The target is an SMI1/KNR4 family protein from Lachnospiraceae.

Target sequence: MIDELVLRYLSLSDKLRNGYKNSLGIASHTWNETLSRIIPVVPEAFRAIYGKIAGTYRNIGNQKYMDFVPGYRLIHIEELENEYHTLLHMLVLDDISEAEIRAIMPLLADGSSCYICYVETKNNEEAIFHYSPHEGLQMMHTSIELFFKTIIAFYQKGVFYLDQDGFLDYDFEQEGLIGAEYNPGIDYWTE

Starting nanobody, numbered sequentially rather than by an antibody scheme: QVQLQESGGGLVQAGGSLRLSCAASGSIFSNTDMGWYRQAPGKLRELVAAIYPPGSTFYADSVKGRFTISRDNAKNTVYLQMNSLKAEDTAVYYCNAIDPVLTLLSAYWGQGTQVTVSS

Structure prediction before any mutation:
């Protein structure tokens, strides 16, 4: 199920940016060992992603391949452990009152201190949250499946597009409308 | 239970140096994330520097090039070398430890040590 969505994302994103799928690399030989050092039971979402691709280095040479979605790269598996520790130190200053979190893992990172995170609650429910130092954690999706369906829709409907210089960009108004359609009742999409 | 004890604070003239130490007691040091935070009067506590296993570091932009974090696992101690001190560095400095295997609520704080930089 998640595997098909990952493959669909890779096809659509590569069609928009020729060579982007190749820029994500292939699964690292040690991806499972790396993830197991952070979280003992590797989530199916991370297996479905890092079992296929490696991600994007913070200092990728061709900046046109930076963004998995506008503003956010998929964290390269070799950087994931360091980004996890950075996130923990940022979270220690925040009041995490949203849900009782059992585990939190960064999945996407911007060029600064913001993350899109995979969360597991103590009730064994998954969710996708946005983290920023100023706002803390805000729910974006109630599952990794909805995360992928939402961003696939953004690629399919032209919400994500290339600017005149070939960088990934997006239609802010359409992102909000379509995001809210795919994620009803989630305040992130309605501002 | 982990206890953290900071030392090395004091009064120093601008341009001077201090070395802060944080000694950890208890059993969790070798896989622990360690950090230095500071809080100036009337300001929020902020992250200054952190060190993660196996030795990766983070520095706030305001201290990059001037401060160096390090750890000595044999002594269960983390250090903050502060060079080229400025009046803006005046604050109470806190040591923090996070056990990355446990929940985020397992963060441990020291009592703090005062650093005062005079002009």
């Amino acid at each position: 199920m998640i595997d098909e969505l990952v493959l669909r994302y890779l096809s659509l994103s590569d069609k928009l940016r020729n060579g982007y799928k190749n820029s994500l690399g292939i699964a690292s030989h040690t991806w499972n060992e790396t993830l197991s050092r952070i979280i003992p039971v590797v989530p199916e979402a991370f297996r479905a992603i890092y079992g296929k691709i490696a991600g994007t280095y913070r200092n990728i040479g061709n900046q046109k391949y930076m963004d998995f979605v506008p503003g956010y790269r998929l964290i390269h598996i070799e950087e994931l452990e360091n980004e996890y520790h950075t996130l923990l130190h940022m979270l220690v200053l925040d009041d995490i009152s949203e849900a009782e979190i059992r585990a939190i893992m960064p999945l996407l990172a911007d060029g600064s201190s913001c993350y899109i995170c995979y969360v597991e609650t103590k009730n064994n429910e998954e969710a996708i949250f946005h983290y920023s130092p100023h706002e803390g954690l805000q729910m974006m999706h109630t599952s990794i499946e909805l995360f992928f369906k939402t961003i696939i829709a953004f690629y399919q409907k032209g919400v994500f597009y290339l600017d005149q210089d070939g960088f990934l960009d997006y239609d802010f108004e359409q992102e909000g409308l379509i995001g809210a359609e795919y994620n009803p009742g989630i305040d992130y999409w309605t501002e | 239970q982990v206890q953290l004890q900071e030392s090395g604070g004091g009064l120093v003239q601008a341009g001077g140096s201090l070395r802060l130490s944080c000694a950890a007691s208890g059993s969790i040091f070798s896989n622990t994330d360690m950090g230095w935070y500071r809080q100036a009067p009337g300001k929020l506590r902020e992250l200054v520097a952190a060190i993660y296993p196996p030795g990766s570091t983070f520095y706030a932009d305001s201290v990059k090039g001037r401060f160096t974090i390090s750890r000595d696992n044999a002594k269960n101690t983390v250090y903050l070398q502060m060079n080229s001190l400025k009046a803006e560095d005046t604050a109470v400095y806190y040591c923090n430890a996070i056990d990355p295997v446990l929940t985020l609520l397992s963060a441990y704080w020291g009592q703090g040590t005062q650093v005062t930089v005079s002009s």

All structures and binding outcomes described here are predicted by computation, and none has been measured.

## Trial 1: D33K

In the starting design, which is the initial reference, D33 of CDR1 hydrogen-bonds to target H85 and lies against both H85 and H89. The substitution D33K is expected to hurt binding, and the reference stays. The variant cannot be placed on the target with confidence, possibly because a long, positive lysine suits these histidines less well than a short carboxylate.

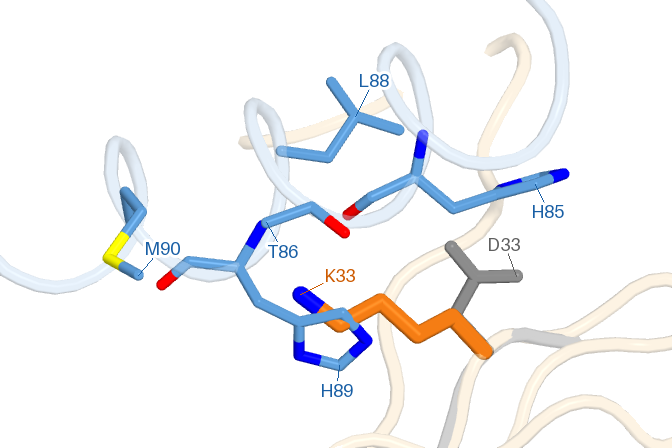
D33K laid onto the reference pose near target H85 and H89, with the old side chain in gray, the new one in orange and target residues in blue. Dashes in these pictures mark polar contacts in a single prediction; the text goes by what most predictions agree on, which may be fewer bonds.

## Trial 2: D33K and N96T

Here D33K is combined with N96T in CDR3, where the asparagine only grazes target H89 and V92. The pair is predicted to diminish binding and is not kept. Again no reliable pose emerges. Threonine evidently does not make up for the lysine, although its own effect is not isolated.

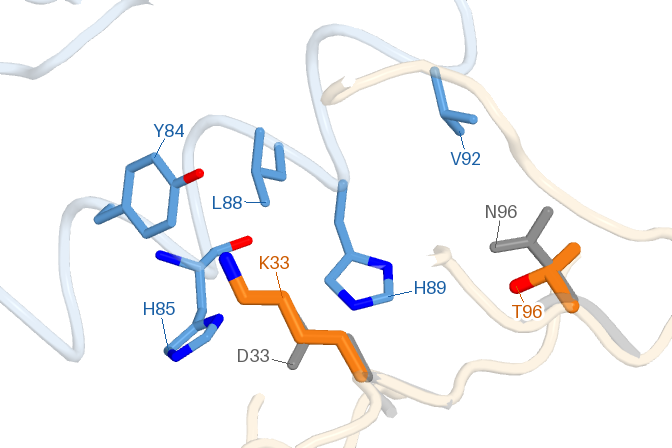
D33K and N96T laid onto the reference pose near target H85, H89 and V92.

## Trial 3: P54N

P54N replaces a CDR2 proline that has no consistent contact with the target. This substitution is predicted to boost binding greatly, and the variant becomes the reference.

The new asparagine hydrogen-bonds to target N82. Contacts also appear elsewhere: binder Y52 bonds to the backbone of target T86, binder P53 rests on target H85, and framework L44 meets target H134. The amide probably supplies a polar partner that proline could not, and releasing the proline's backbone constraint may help the loop settle against the target helix.

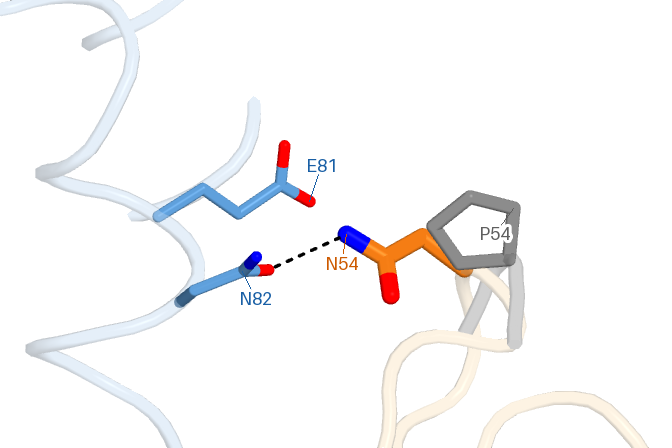
P54N beside target E81 and N82.

## Trial 4: F58M

Binder F58 in CDR2 rests against target T86. Changing it to methionine is expected to hurt binding badly, so F58 stays. M58 only brushes target T86 and M90, and binder Y52 loses its packing against target H89. A flexible chain may be a poor replacement for a rigid ring that both covers the helix and supports nearby CDR2 residues.

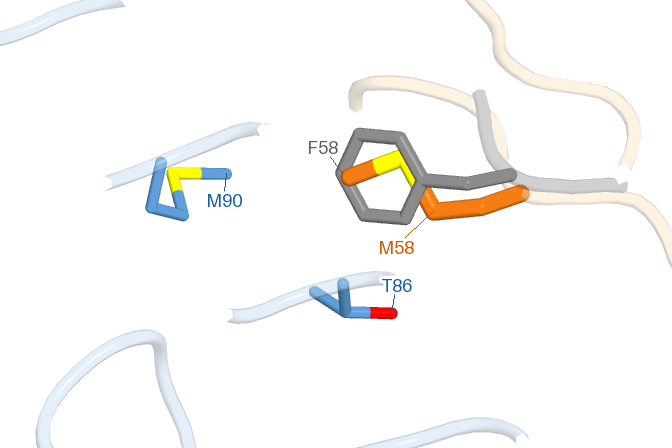
F58M with target T86 and M90.

## Trial 5: L105V

L105V shortens a CDR3 leucine that touches target L91. The change is predicted to diminish binding and is dropped. Valine makes no lasting contact with the target, plausibly because it is too short to reach this hydrophobic surface.

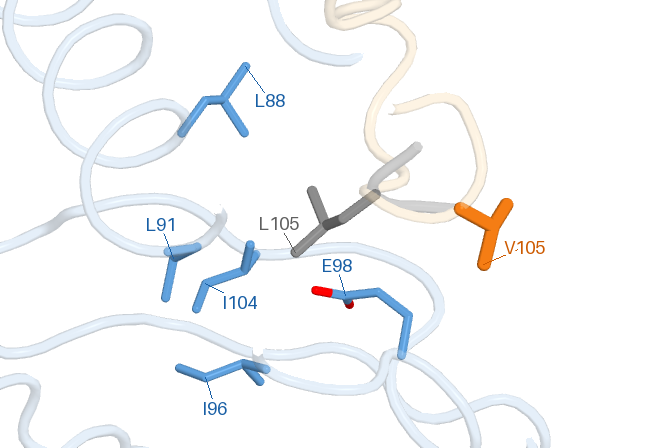
L105V near target L88, L91 and I96.

## Trial 6: T103A

T103 of CDR3 lies at the fringe of the interface, in faint contact with target I101 and R102. T103A is expected to hurt binding, leaving the reference unchanged. The alanine instead skims target Y84 and L88, while binder P53 no longer rests on target H85. The altered partners suggest that threonine helps position the loop.

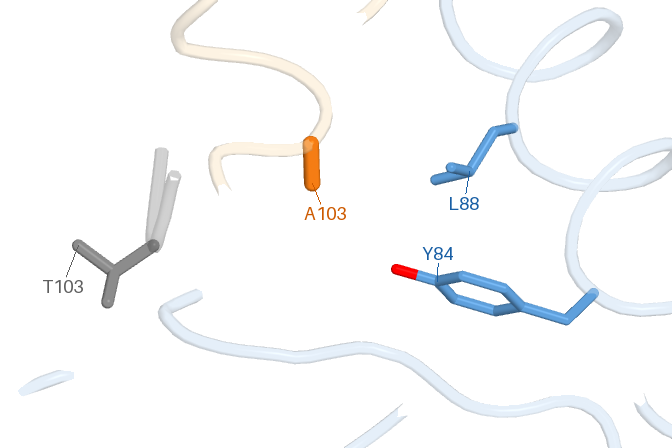
T103A near target Y84 and L88, with the reference binder laid onto the new pose.

## Trial 7: Y52L and L105N

This trial pairs Y52L in CDR2 with L105N in CDR3. Binder Y52 lies across target N82, H85, T86 and H89 and hydrogen-bonds to the side chain and backbone of T86, while binder L105 touches target L91. Together the substitutions are predicted to diminish binding sharply, and neither is retained.

The complex is too uncertain for new contacts to be assigned. Loss of the broad aromatic face could be responsible, as could a polar amide next to a target leucine, and the trial does not separate them.

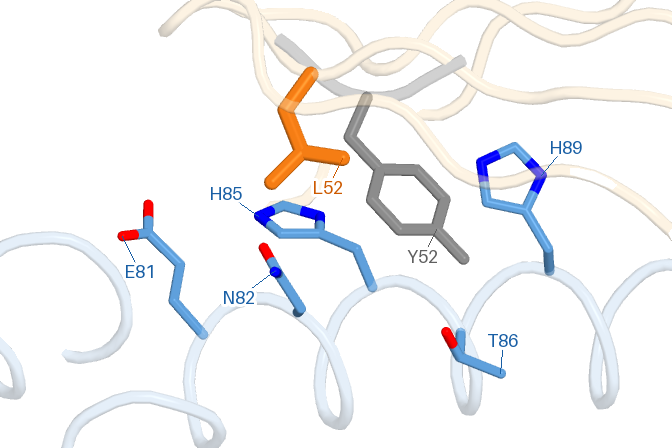
Y52L with target N82, H85, T86 and H89.

## Trial 8: I98Y and T103Q

Both I98Y and T103Q fall in CDR3. I98 nestles among target L88, H89 and V92, whereas T103 hardly reaches target I101 and R102. The combination is expected to hurt binding severely and is set aside. No dependable pose is obtained. Tyrosine may be too bulky for the space that isoleucine fills, but the glutamine could also contribute.

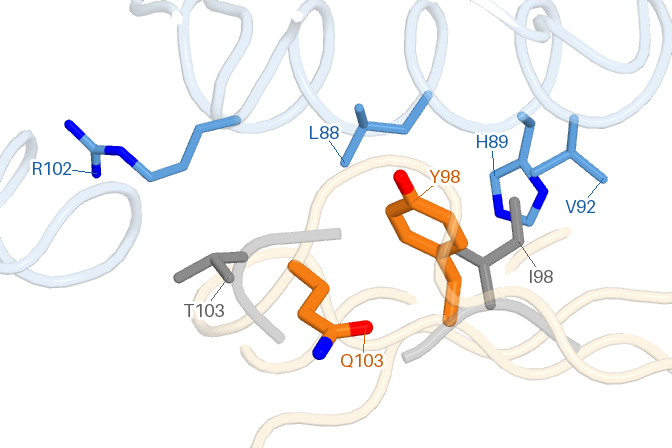
I98Y and T103Q with target L88, H89, V92 and R102.

## Trial 9: N54H

N54H puts an imidazole in place of the CDR2 amide that hydrogen-bonds to target N82. The prediction is that this greatly diminishes binding, so N54 remains. The variant's placement on the target is uncertain. Histidine can also form hydrogen bonds, which suggests that the size and geometry of asparagine matter as well as its polarity.

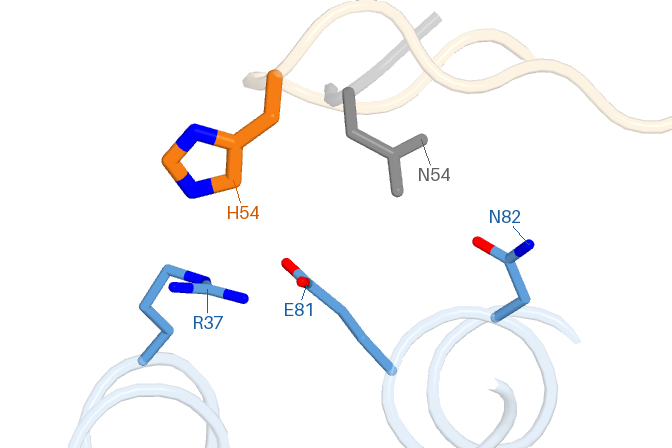
N54H near target R37, E81 and N82.

## Trial 10: A50S

The methyl group of A50 in CDR2 sits against target H89, and A50S adds a hydroxyl to it. This is expected to hurt binding substantially, and the reference keeps alanine. With no trustworthy pose the cause is open, but a hydroxyl buried in a tight space without a partner would be costly.

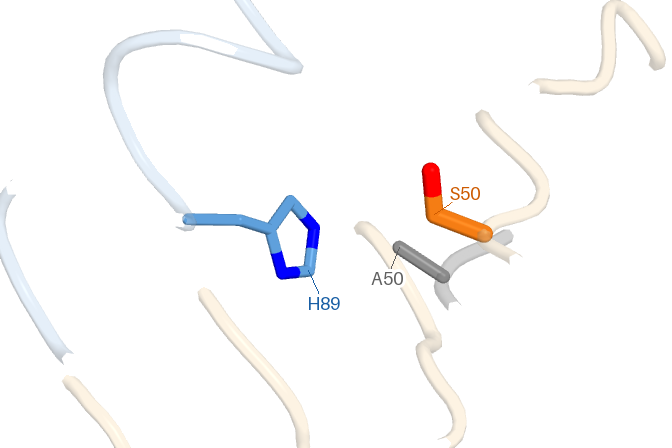
A50S beside target H89.

## Trial 11: N54A

N54A trims the binder side chain that bonds to target N82 down to a methyl group. It is predicted to diminish binding markedly and is not carried forward. Alanine has no persistent target contact, and binder Y52 loses its packing on target H89. Since proline, histidine and alanine all fare much worse than asparagine, the gain in trial 3 probably depends on the amide itself and not merely on removing proline.

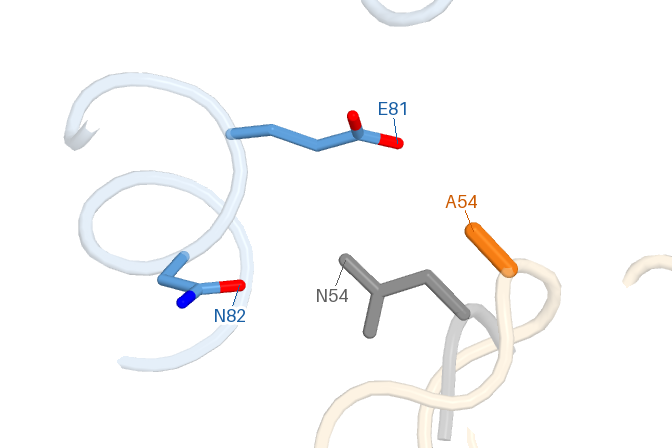
N54A with target E81 and N82.

## Trial 12: T103H

In CDR3, T103H exchanges the threonine that grazes target I101 and R102 for a larger, aromatic residue. Histidine here is expected to hurt binding greatly, so the reference stands.

H103 makes only glancing contact with target Y84, L88, E98 and R102, and the packing of binder Y52 on target H89 is lost. Both a smaller and a larger residue at this position thus disturb contacts in CDR2. Threonine may influence how the whole nanobody sits, as its own weak contacts do not explain the preference.

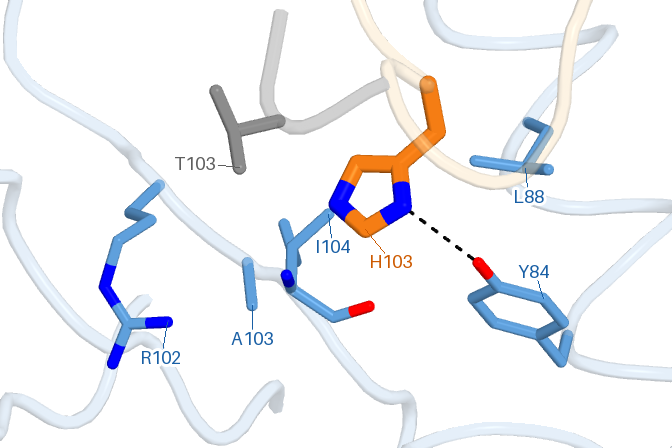
T103H near target Y84, L88 and R102, with the reference binder laid onto the new pose.

## Trial 13: I98V

I98V removes a single carbon from the CDR3 side chain that fits against target L88, H89 and V92. The substitution is predicted to diminish binding strongly, and isoleucine is kept. The variant has no well-defined pose. Valine may leave this hydrophobic patch underfilled, and a need for a close fit would also agree with the paired trial containing I98Y.

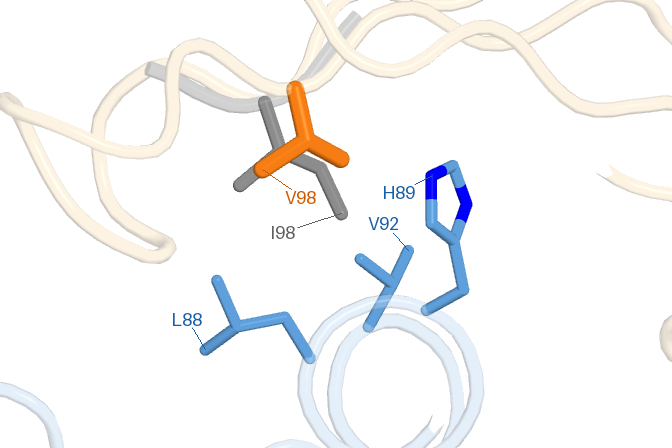
I98V with target L88, H89 and V92.

## Trial 14: S56D and L104Y

S56D alters a CDR2 serine that hydrogen-bonds to target N82, and L104Y alters a CDR3 leucine that, in the reference, only brushes target K122. The pair is expected to help binding, and both substitutions enter the new reference.

D56 preserves the hydrogen bond and also packs against target N82, while Y104 finds no stable target contact in this model. The closer fit around N82 is a plausible source of the gain, but neither substitution is tested alone, so the credit cannot be assigned.

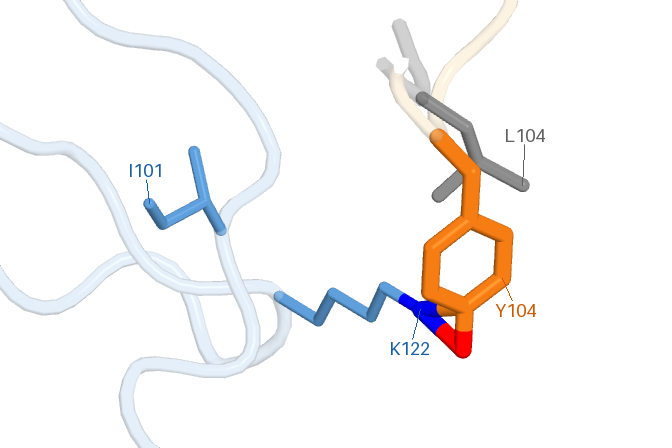
L104Y near target I101 and K122.

## Trial 15: Y52F

Y52F removes the hydroxyl from the CDR2 tyrosine, which hydrogen-bonds to target T86 and spreads its ring over N82, H85, T86 and H89. Phenylalanine is predicted to boost binding, making this variant the reference.

F52 packs against the same target residues without the hydrogen bonds. The ring therefore seems to be the useful part. A hydroxyl must shed water to enter an interface, and its bonds here may not repay that cost.

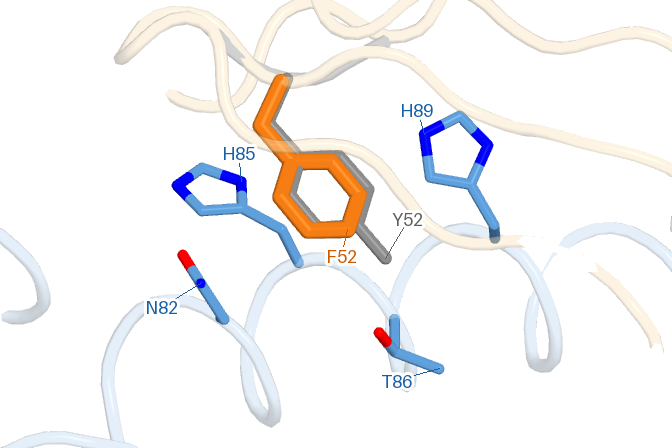
Y52F against target N82, H85, T86 and H89.

## Trial 16: L105I

In the current reference, L105 of CDR3 no longer contacts the target consistently. L105I is expected to leave binding about the same, and leucine stays. The isoleucine just reaches target I96, while binder Y37 loses its packing on target V92 and binder P100 loses its packing on target H85. These losses are not reflected in the outcome. In this background, the position appears to tolerate a hydrophobic residue of equal size.

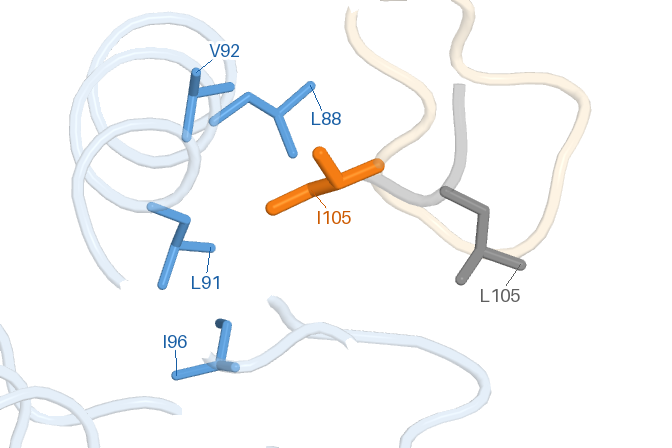
L105I near target L91, V92 and I96.

## Trial 17: P100V

P100V replaces the CDR3 proline that leans on target H85. Predicted binding is essentially unchanged, and the substitution is not adopted. Valine lightly touches target Y84 and L88 instead, suggesting that neither the proline ring nor its contact with H85 is essential.

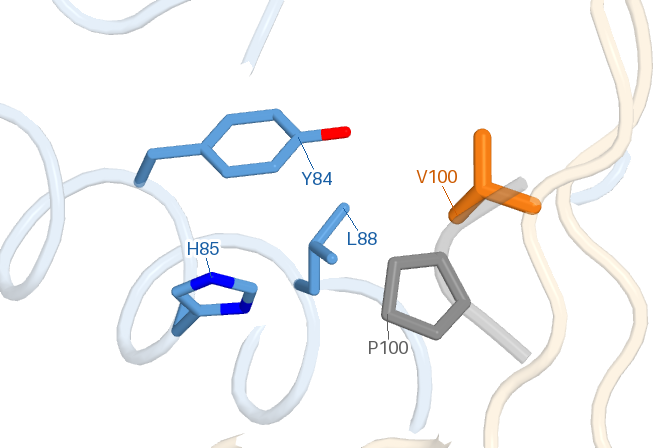
P100V with target Y84, H85 and L88.

## The final design

The best design overall is the variant from trial 15. It carries Y52F, P54N, S56D and L104Y, has a confidently modelled interface, and is predicted to bind far better than the starting nanobody.

Final sequence: QVQLQESGGGLVQAGGSLRLSCAASGSIFSNTDMGWYRQAPGKLRELVAAIFPNGDTFYADSVKGRFTISRDNAKNTVYLQMNSLKAEDTAVYYCNAIDPVLTYLSAYWGQGTQVTVSS

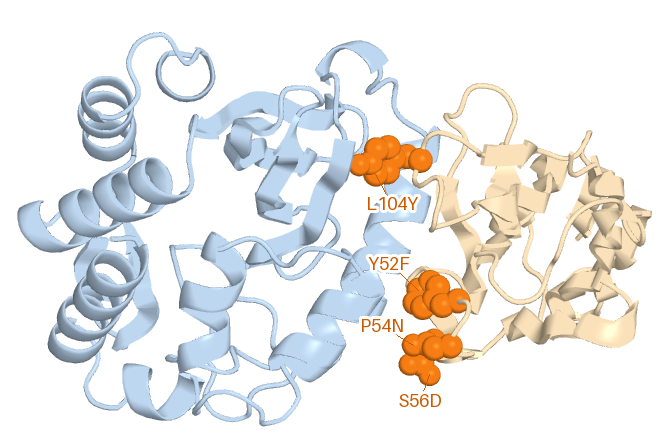
The whole final complex, with the target in pale blue, the binder in pale orange and side chains that differ from the start as orange spheres.

## What the target wants from a binder

The predictions favor a binder that follows the helical surface from target N82 to L93, with polar groups at one end and hydrophobic packing at the other. At target N82 they favor asparagine at binder position 54 over proline, histidine or alanine. Binder D56 engages the same residue, although its benefit is shown only together with Y104, which rests on target I101 in the final model.

Around target H85, T86 and H89, the favored binder residues are phenylalanine at 52 and 58, a small nonpolar alanine at 50, and aspartate at 33, which bonds to both histidines in the final model. Isoleucine at binder position 98 fills the patch formed by target L88, H89 and V92. The framework also contributes, though these positions are never varied: Y37 hydrogen-bonds to target H89, and R45, L47 and W109 cover target L93, M90 and V92, respectively.

The predictions argue against lysine at binder position 33, a hydroxyl at 50, methionine at 58, valine at 98 or 105, and alanine or histidine in place of T103. They tolerate valine at 100 and isoleucine at 105. Near target H89, even one added hydroxyl or missing carbon can greatly diminish predicted binding, so closely fitted side chains are favored there.